The target is the bacterial ribosome-associated translation inhibitor RaiA.

Target sequence (residues written without a prefix): MQVPLEITFRGLPHSDAVEGKIREKTAKLEQLCDSIISCKVVVEAEHHHQHQGNLFHVRIDLSVPQKQIVVSRDHHDKQAHEDVYVALRDAFDAAKRQLEAYIHR

Starting antibody Fv (heavy chain H: and light chain L:, each numbered sequentially): VH: QVQLVQSGAEVKKPGSSVKVSCKASGGTFGNLFIHWVRQAPGQGLEWMGEILARKGVADYNQRFKGRVTITADESTSTAYMELSSLRSEDTAVYYCARLYASKPYPFLDIWGQGTLVTVSS VL: DIVMTQTPLSLSVTPGQPASISCRSSQSLLDSDGSNLLHWYLQKPGQSPQLLIYEASNRASGVPDRFSGSGSGTDFTLKISRVEAEDVGVYYCMQTFSSPLTFGQGTKLEIK

Modelled complex:
Amino acid sequence: MQVPLEITFRGLPHSDAVEGKIREKTAKLEQLCDSIISCKVVVEAEHHHQHQGNLFHVRIDLSVPQKQIVVSRDHHDKQAHEDVYVALRDAFDAAKRQLEAYIHR
Amino acid sequence: QVQLVQSGAEVKKPGSSVKVSCKASGGTFGNLFIHWVRQAPGQGLEWMGEILARKGVADYNQRFKGRVTITADESTSTAYMELSSLRSEDTAVYYCARLYASKPYPFLDIWGQGTLVTVSS
Amino acid sequence: DIVMTQTPLSLSVTPGQPASISCRSSQSLLDSDGSNLLHWYLQKPGQSPQLLIYEASNRASGVPDRFSGSGSGTDFTLKISRVEAEDVGVYYCMQTFSSPLTFGQGTKLEIK
Repeated sequence: MQVPLEITFRGLPHSDAVEGKIREKTAKLEQLCDSIISCKVVVEAEHHHQHQGNLFHVRIDLSVPQKQIVVSRDHHDKQAHEDVYVALRDAFDAAKRQLEAYIHR
Repeated sequence: QVQLVQSGAEVKKPGSSVKVSCKASGGTFGNLFIHWVRQAPGQGLEWMGEILARKGVADYNQRFKGRVTITADESTSTAYMELSSLRSEDTAVYYCARLYASKPYPFLDIWGQGTLVTVSS
Repeated sequence: DIVMTQTPLSLSVTPGQPASISCRSSQSLLDSDGSNLLHWYLQKPGQSPQLLIYEASNRASGVPDRFSGSGSGTDFTLKISRVEAEDVGVYYCMQTFSSPLTFGQGTKLEIK
């Protein structure tokens, strides 16, 4: 039950903590659906804007039979130290919503 | 259609457990996501967790970590919520509700009638 | 957790007059396809919650057209164009953008 998972970091160094959270959230999606073919997650940080913290973008490509689920979330909030985990949560919850609709069919 | 019928009211002592049932009728049970929401007297609504009935896969509000167990029995089309180590603050009406998920934007559309659980010494 | 804040918490309305209830979220509920994951429920006295509005502005089946929802992002409004006696109860907003699912505190509607 281990789905191929590809994790890419752009504009920020690799983080064991962020990778661990991604693997945890992917494992929860695998529990819902036996037919997931693959998962690709891209975590991107845009370098600082003048007087602003980092903007984080998370994209998830989840392949299931006859469908590609693609979601992405930006986090454009003032609280920079938690922005990546908020974007991650929101992207995975969006993926979960689409997976729920796929299962319901 | 789909209807959710819950078990009857219960009175419990502090420290004990309660298990509330939610029976689905008029539809396919296995693909249902069943959610549990509680409401203390005179208070608002609090989400407790959910289960995908066919897979028995549950997810919980971390506020209840360790005290709530949500299960499902596909053969009887029944979901269960068990709350342990009861306290007086757990006195509430407990609802089950179905997640409508035929679109990517789910919401709770069908609710059970509620089960009053009273915790008193 | 996404905090949902309703105002007012209590509302007393003369029959036939309009009513308006506000819901504000601690983060945007707008999904990437333009849908707002904010829903409205009515709990009539002694009853279970019932769905009124889904995705900010869509009336659920059987809901009278005097109910309407609007708003986007973090600010949402439920309006009742002409309040009737059967509209008495507590109104809740709820978000499904992020787990845990969270509700507003409720707005109790009463008839003067």

All structures and outcomes here are computed rather than measured, with each effect judged by comparing predicted interfaces.

## Trial 1: H:L99Y and L:Q27L

H:L99 in CDR-H3 only grazes E100, while L:Q27 in CDR-L1 hydrogen-bonds to R89 and D90. Does the H:L99Y and L:Q27L variant lose predicted affinity relative to the starting design?

Yes, a great deal. The variant cannot be placed reliably on the target, so there are no new contacts to read. Leucine cannot make glutamine's hydrogen bonds, and tyrosine may crowd its site, but either mutation could be responsible.

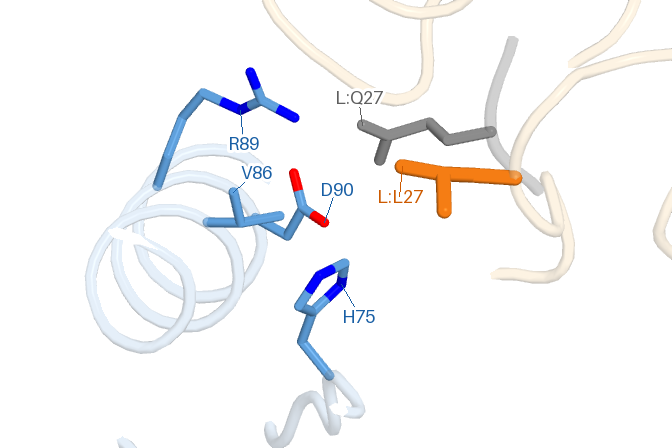
L:Q27L near H75, V86, R89 and D90, with the old side chain gray, the new one orange and target residues blue. Dashes in these pictures mark polar contacts in a single prediction; the discussion ignores those that don't recur across predictions.

## Trial 2: H:P106Y

H:P106 in CDR-H3 rests against R97, on a target helix. Would the H:P106Y variant be expected to bind less well than the current lead, still the starting design?

No, better binding is predicted, and this variant becomes the current lead. The tyrosine lies against both R97 and E100 and hydrogen-bonds to E100, while H:K103 gains contact with Q98. A broad ring with a polar tip probably suits these long, charged side chains.

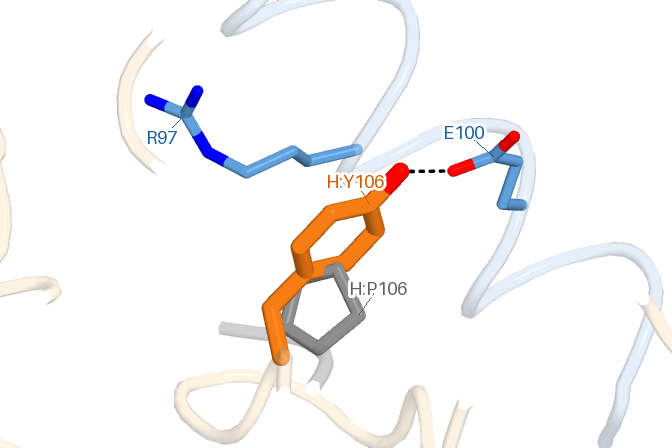
H:P106Y with target residues R97 and E100.

## Trial 3: H:V57W and L:F97K

H:V57 in CDR-H2 touches Q31 and L32. L:F97 in CDR-L3 lies against R73 and D90, and its backbone hydrogen-bonds to R97. If we introduce H:V57W and L:F97K, should we expect improvement?

No, expect no meaningful change, so the current lead stays. Tryptophan extends the packing to K28 and K96 and bonds to the K28 backbone. Lysine keeps the R97 bond and trades the ring's packing for a salt bridge with D77, while L:Q27 loses its bond to D90. Gains and losses may cancel.

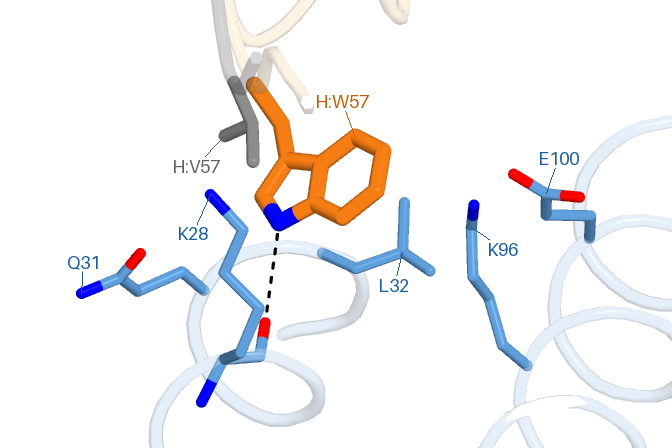
H:V57W with target residues K28, Q31, L32, K96 and E100.

## Trial 4: H:Y106W and L:Q27M

H:Y106 covers R97 and E100, and L:Q27 bonds to R89 and D90. Do H:Y106W and L:Q27M together affect predicted binding?

They seem to: modelled binding weakens. Tryptophan reproduces the tyrosine's contacts, including the hydrogen bond to E100, but methionine only brushes R89 and D90. The loss of glutamine's polar bonds is the likelier cause, though a cost from the larger ring cannot be excluded.

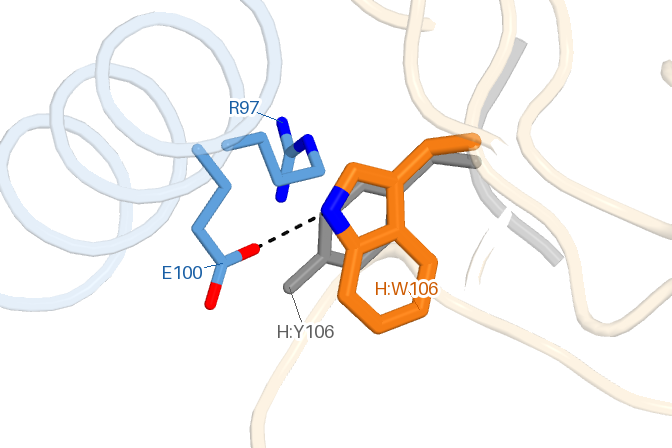
H:Y106W with target residues R97 and E100.

## Trial 5: H:A101K

H:A101 in CDR-H3 sits against the target's own A101. Does the H:A101K variant lose predicted affinity?

Yes, affinity is predicted to fall. The lysine lies against H104 instead, and H:K103 loses contact with Q98. Two alanines allow a close approach between loop and helix, which a long side chain probably disturbs.

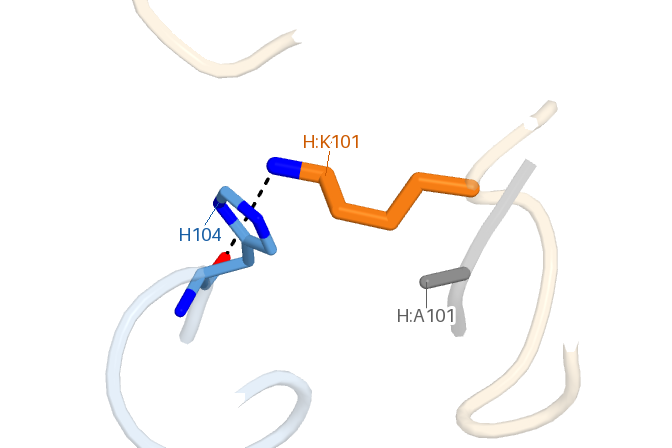
H:A101K near target residue H104, with the old binder laid onto the new pose.

## Trial 6: L:F97M and L:S99D

In CDR-L3, the L:F97 ring touches R73 and D90, and the L:S99 backbone bonds to D93. Would weaker binding be expected with L:F97M and L:S99D?

No, comparable binding is predicted, and neither mutation is kept. The backbone bonds to R97 and D93 survive, but the ring's packing goes. Aspartate forms a salt bridge with K96 while sitting near the negative D93, so the new attraction may just offset the repulsion and lost packing.

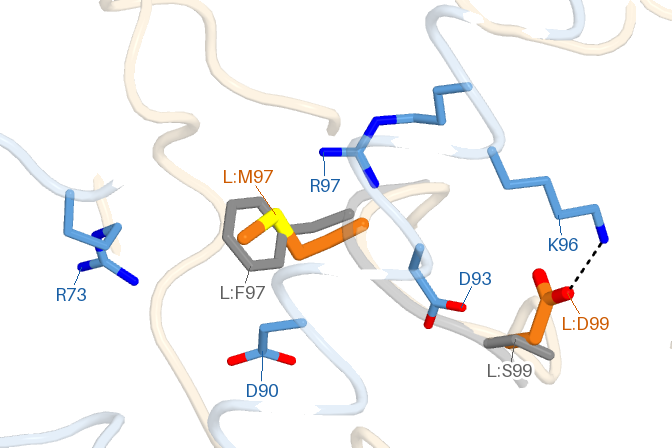
L:F97M and L:S99D with target residues R73, D90, D93, K96 and R97.

## Trial 7: H:K103D and L:L37F

H:K103 in CDR-H3 leans on Q98, and L:L37 in CDR-L1 on R97. If we introduce H:K103D and L:L37F, should we expect the binder to improve?

Yes, improvement is expected, and both mutations enter the current lead. Aspartate only skims Q98 and A101, while phenylalanine maintains the R97 contact. The contacts alone do not explain the gain. An aromatic face may suit arginine better, or removing a positive charge near R97 may help.

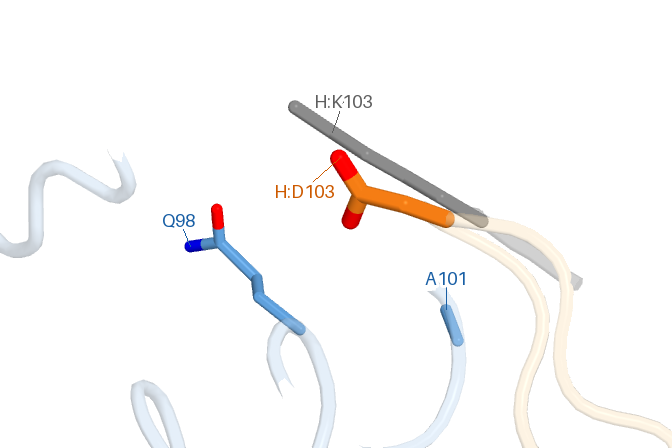
H:K103D with target residues Q98 and A101.

## Trial 8: H:A101Y and H:D103G

H:A101 still meets the target's A101, and H:D103 lightly touches Q98 and A101. Do H:A101Y and H:D103G change predicted binding?

They seem to: computed binding weakens sharply. Tyrosine lies against E100 and H104, and glycine hardly reaches A101. Contacts shift across both chains: some form, but H:N31 loses its backbone bond to H104 and H:F33 leaves I103. Bulk at H:101 again looks disruptive, although glycine may also loosen the loop.

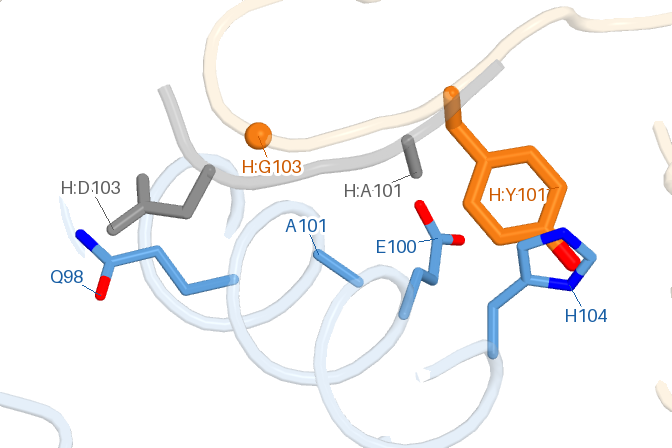
H:A101Y and H:D103G with target residues Q98, E100, A101 and H104.

## Trial 9: H:E50V and L:S32N

H:E50 in CDR-H2 forms a salt bridge with K96 but sits near the like-charged E100. L:S32 in CDR-L1 grazes S72, on a target strand. Does the H:E50V and L:S32N variant lose predicted affinity?

Yes, a loss is predicted. Asparagine gains hydrogen bonds to S72, but valine makes no lasting contact, and H:D59 also loses its bridge to K96. Pairing with K96 probably matters more than relieving the repulsion from E100.

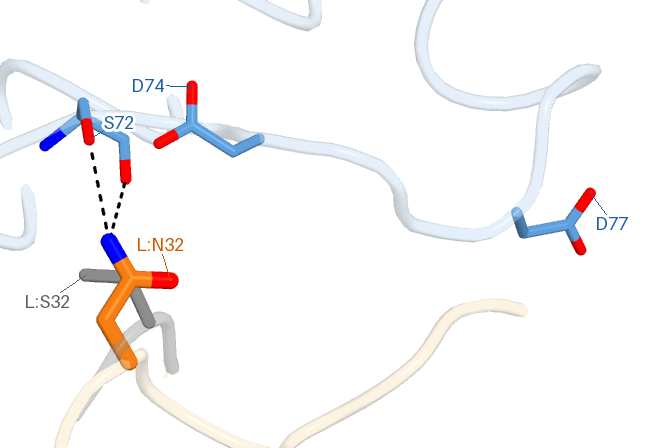
L:S32N with target residues S72, D74 and D77.

## Trial 10: H:Y106E

H:Y106 spans R97 and E100 and hydrogen-bonds to the latter. Would the H:Y106E variant be expected to bind less well than the current lead?

Yes, much weaker binding is predicted. Glutamate still touches R97 but puts a negative charge beside E100. H:A101 also loses its packing, and H:D59 its bridge to K28. Replacing a ring and a hydrogen bond with repulsion probably unsettles the surrounding interface.

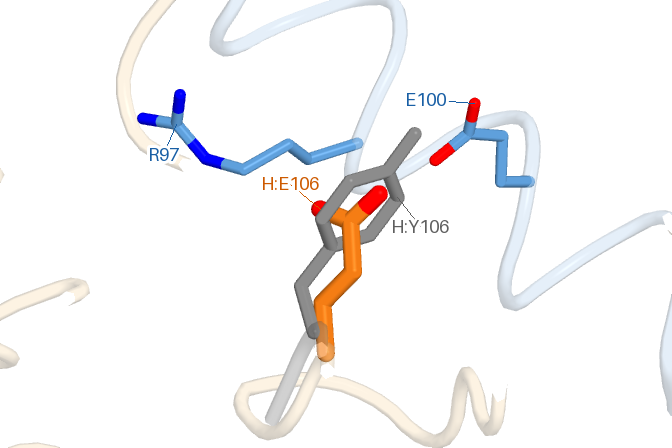
H:Y106E with target residues R97 and E100.

## Trial 11: H:F33Y and L:S98W

H:F33 in CDR-H1 contacts E100 and I103, and L:S98 in CDR-L3 bonds to R89. If we introduce H:F33Y and L:S98W, should we expect improvement?

No, expect a steep decline. Tyrosine bonds to E100 but leaves I103. Tryptophan spreads over V86, R89, D90 and D93, while the serine's hydrogen bond and those of L:Q27 disappear. A bulky ring may disrupt this polar network, though neither mutation is tested alone.

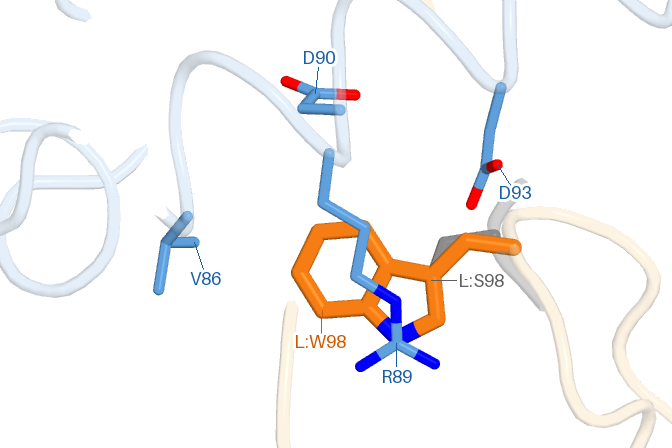
L:S98W with target residues V86, R89, D90 and D93.

## Trial 12: H:L52M and H:Y106D

H:L52 in CDR-H2 nestles against the hydrophobic L32 and I103, while H:Y106 covers R97 and E100. Do H:L52M and H:Y106D affect predicted binding?

They seem to: modelled binding is far weaker. Methionine only brushes the leucine's partners, aspartate has no stable contact, and H:F33 and H:A101 both lose packing. Given the result with glutamate, an acid at H:106 could explain much of this, leaving methionine's share uncertain.

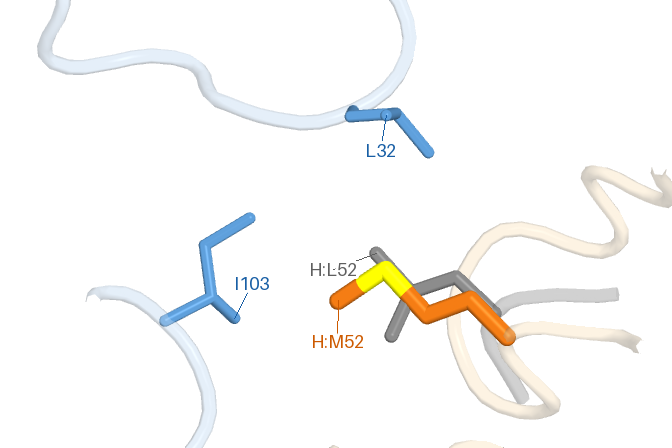
H:L52M with target residues L32 and I103.

## Trial 13: L:Q27K

L:Q27 hydrogen-bonds to the oppositely charged R89 and D90. Does the L:Q27K variant lose predicted affinity?

Yes, computed affinity drops. Lysine forms a salt bridge with D90 but sits close to the positive R89, and L:F97 loses contact with D90. A neutral amide both donates and accepts hydrogen bonds, so it probably serves this pair better than a charged or nonpolar side chain.

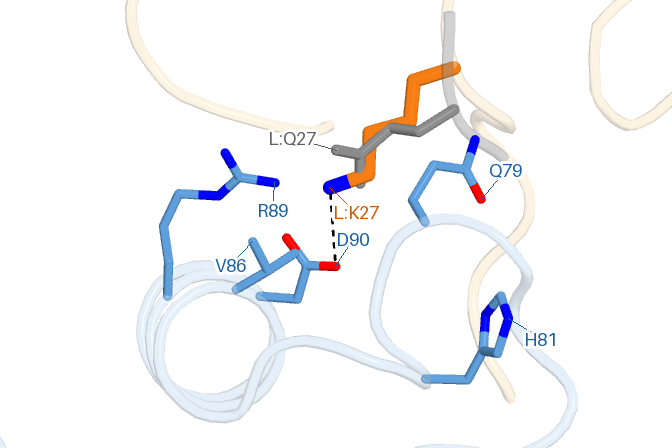
L:Q27K with target residues Q79, H81, V86, R89 and D90.

## Trial 14: L:F97Q

L:F97 rests its ring on D90 and bonds to R97 through its backbone. Would weaker binding be expected with L:F97Q?

Yes, weaker binding is predicted. The backbone bond remains but the packing goes, suggesting that the ring contributes. Lysine and methionine also give up this packing without a net decline, but their accompanying mutations may compensate.

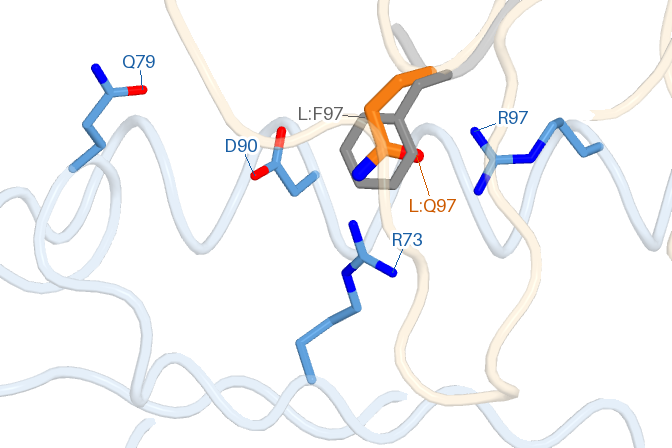
L:F97Q with target residues R73, Q79, D90 and R97.

## Trial 15: H:V57Q and L:S32Q

H:V57 touches Q31 and L32, while L:S32 scarcely reaches S72. If we introduce H:V57Q and L:S32Q, should we expect the binder to improve?

No, expect much the same, and the current lead stands. H:Q57 keeps the packing and adds a hydrogen bond to Q31. L:Q32 touches V71 and bonds to the backbone of V70 and S72. These bonds may only repay the cost of displacing water and ordering flexible side chains.

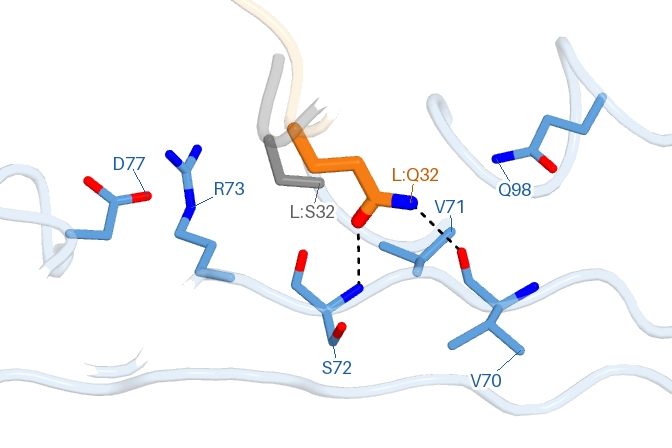
L:S32Q with target residues V70, V71, S72, R73, D77 and Q98.

## Trial 16: L:D31E and L:L101Y

L:D31 in CDR-L1 forms a salt bridge with R97, and L:L101 in CDR-L3 has no persistent target contact. Do L:D31E and L:L101Y affect predicted binding?

They seem to: modelled binding improves, and both join the current lead. Glutamate bridges to R73 as well as R97, while tyrosine just reaches K96. The longer acid plausibly helps by spanning both arginines, but the gain belongs to the pair of mutations.

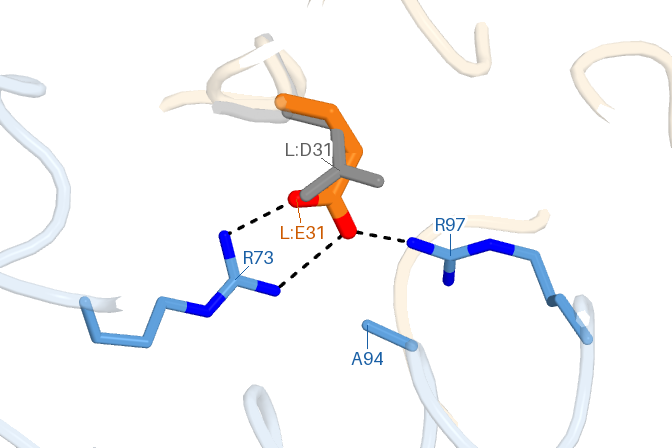
L:D31E with target residues R73, A94 and R97.

## Trial 17: L:S98N

L:S98 touches R89 and hydrogen-bonds to it. Does the L:S98N variant lose predicted affinity?

No, predicted affinity is preserved, and the current lead stays. Asparagine keeps the R89 contacts and adds bonds to D90 and D93. A small polar residue seems to fit here, though the extra bonds bring no clear benefit.

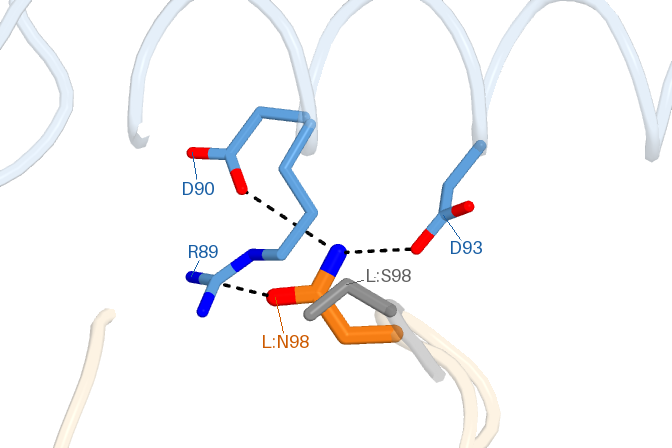
L:S98N with target residues R89, D90 and D93.

## What RaiA asks of a binder

The best design carries H:K103D, H:P106Y, L:D31E, L:L37F and L:L101Y. Its interface is modelled with confidence, and it is predicted to bind far better than the start.

Its sequence: VH: QVQLVQSGAEVKKPGSSVKVSCKASGGTFGNLFIHWVRQAPGQGLEWMGEILARKGVADYNQRFKGRVTITADESTSTAYMELSSLRSEDTAVYYCARLYASDPYYFLDIWGQGTLVTVSS VL: DIVMTQTPLSLSVTPGQPASISCRSSQSLLESDGSNFLHWYLQKPGQSPQLLIYEASNRASGVPDRFSGSGSGTDFTLKISRVEAEDVGVYYCMQTFSSPYTFGQGTKLEIK

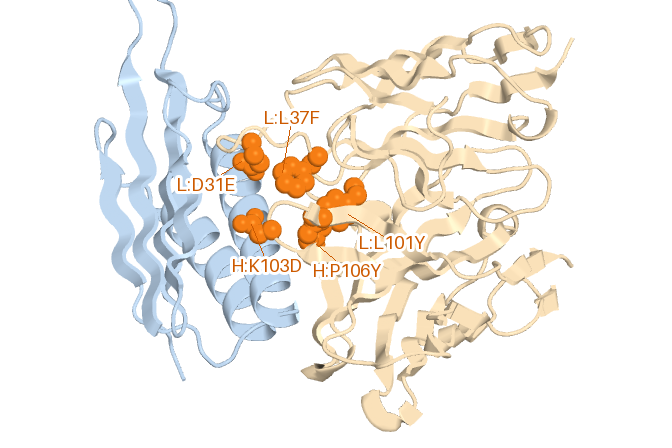
The whole final complex, with the target pale blue, the binder pale orange and side chains that differ from the start as orange spheres.

The predictions favor a binder centred on the target helix running from R89 to H104. The clearest preference is for tyrosine at H:106, covering R97 and bonding to E100. R97 also meets the ring of L:F37 and the long acid L:E31, which reaches R73 too, although each is supported only as part of a pair of mutations.

Around this centre, they favor a neutral amide at L:27, an aromatic ring at L:97, a small polar residue at L:98 and alanine at H:101. Less directly, they support an acid at H:50 for K96, and hydrophobic H:F33 and H:L52 near I103 and L32.

They argue against acids at H:106, bulk at H:101 and probably L:98, and lysine or nonpolar residues at L:27. Extra contacts from H:57 or L:32 bring no evident gain in the combinations tried. Where opposite charges lie side by side on this target, the predictions generally favor side chains that can accommodate both.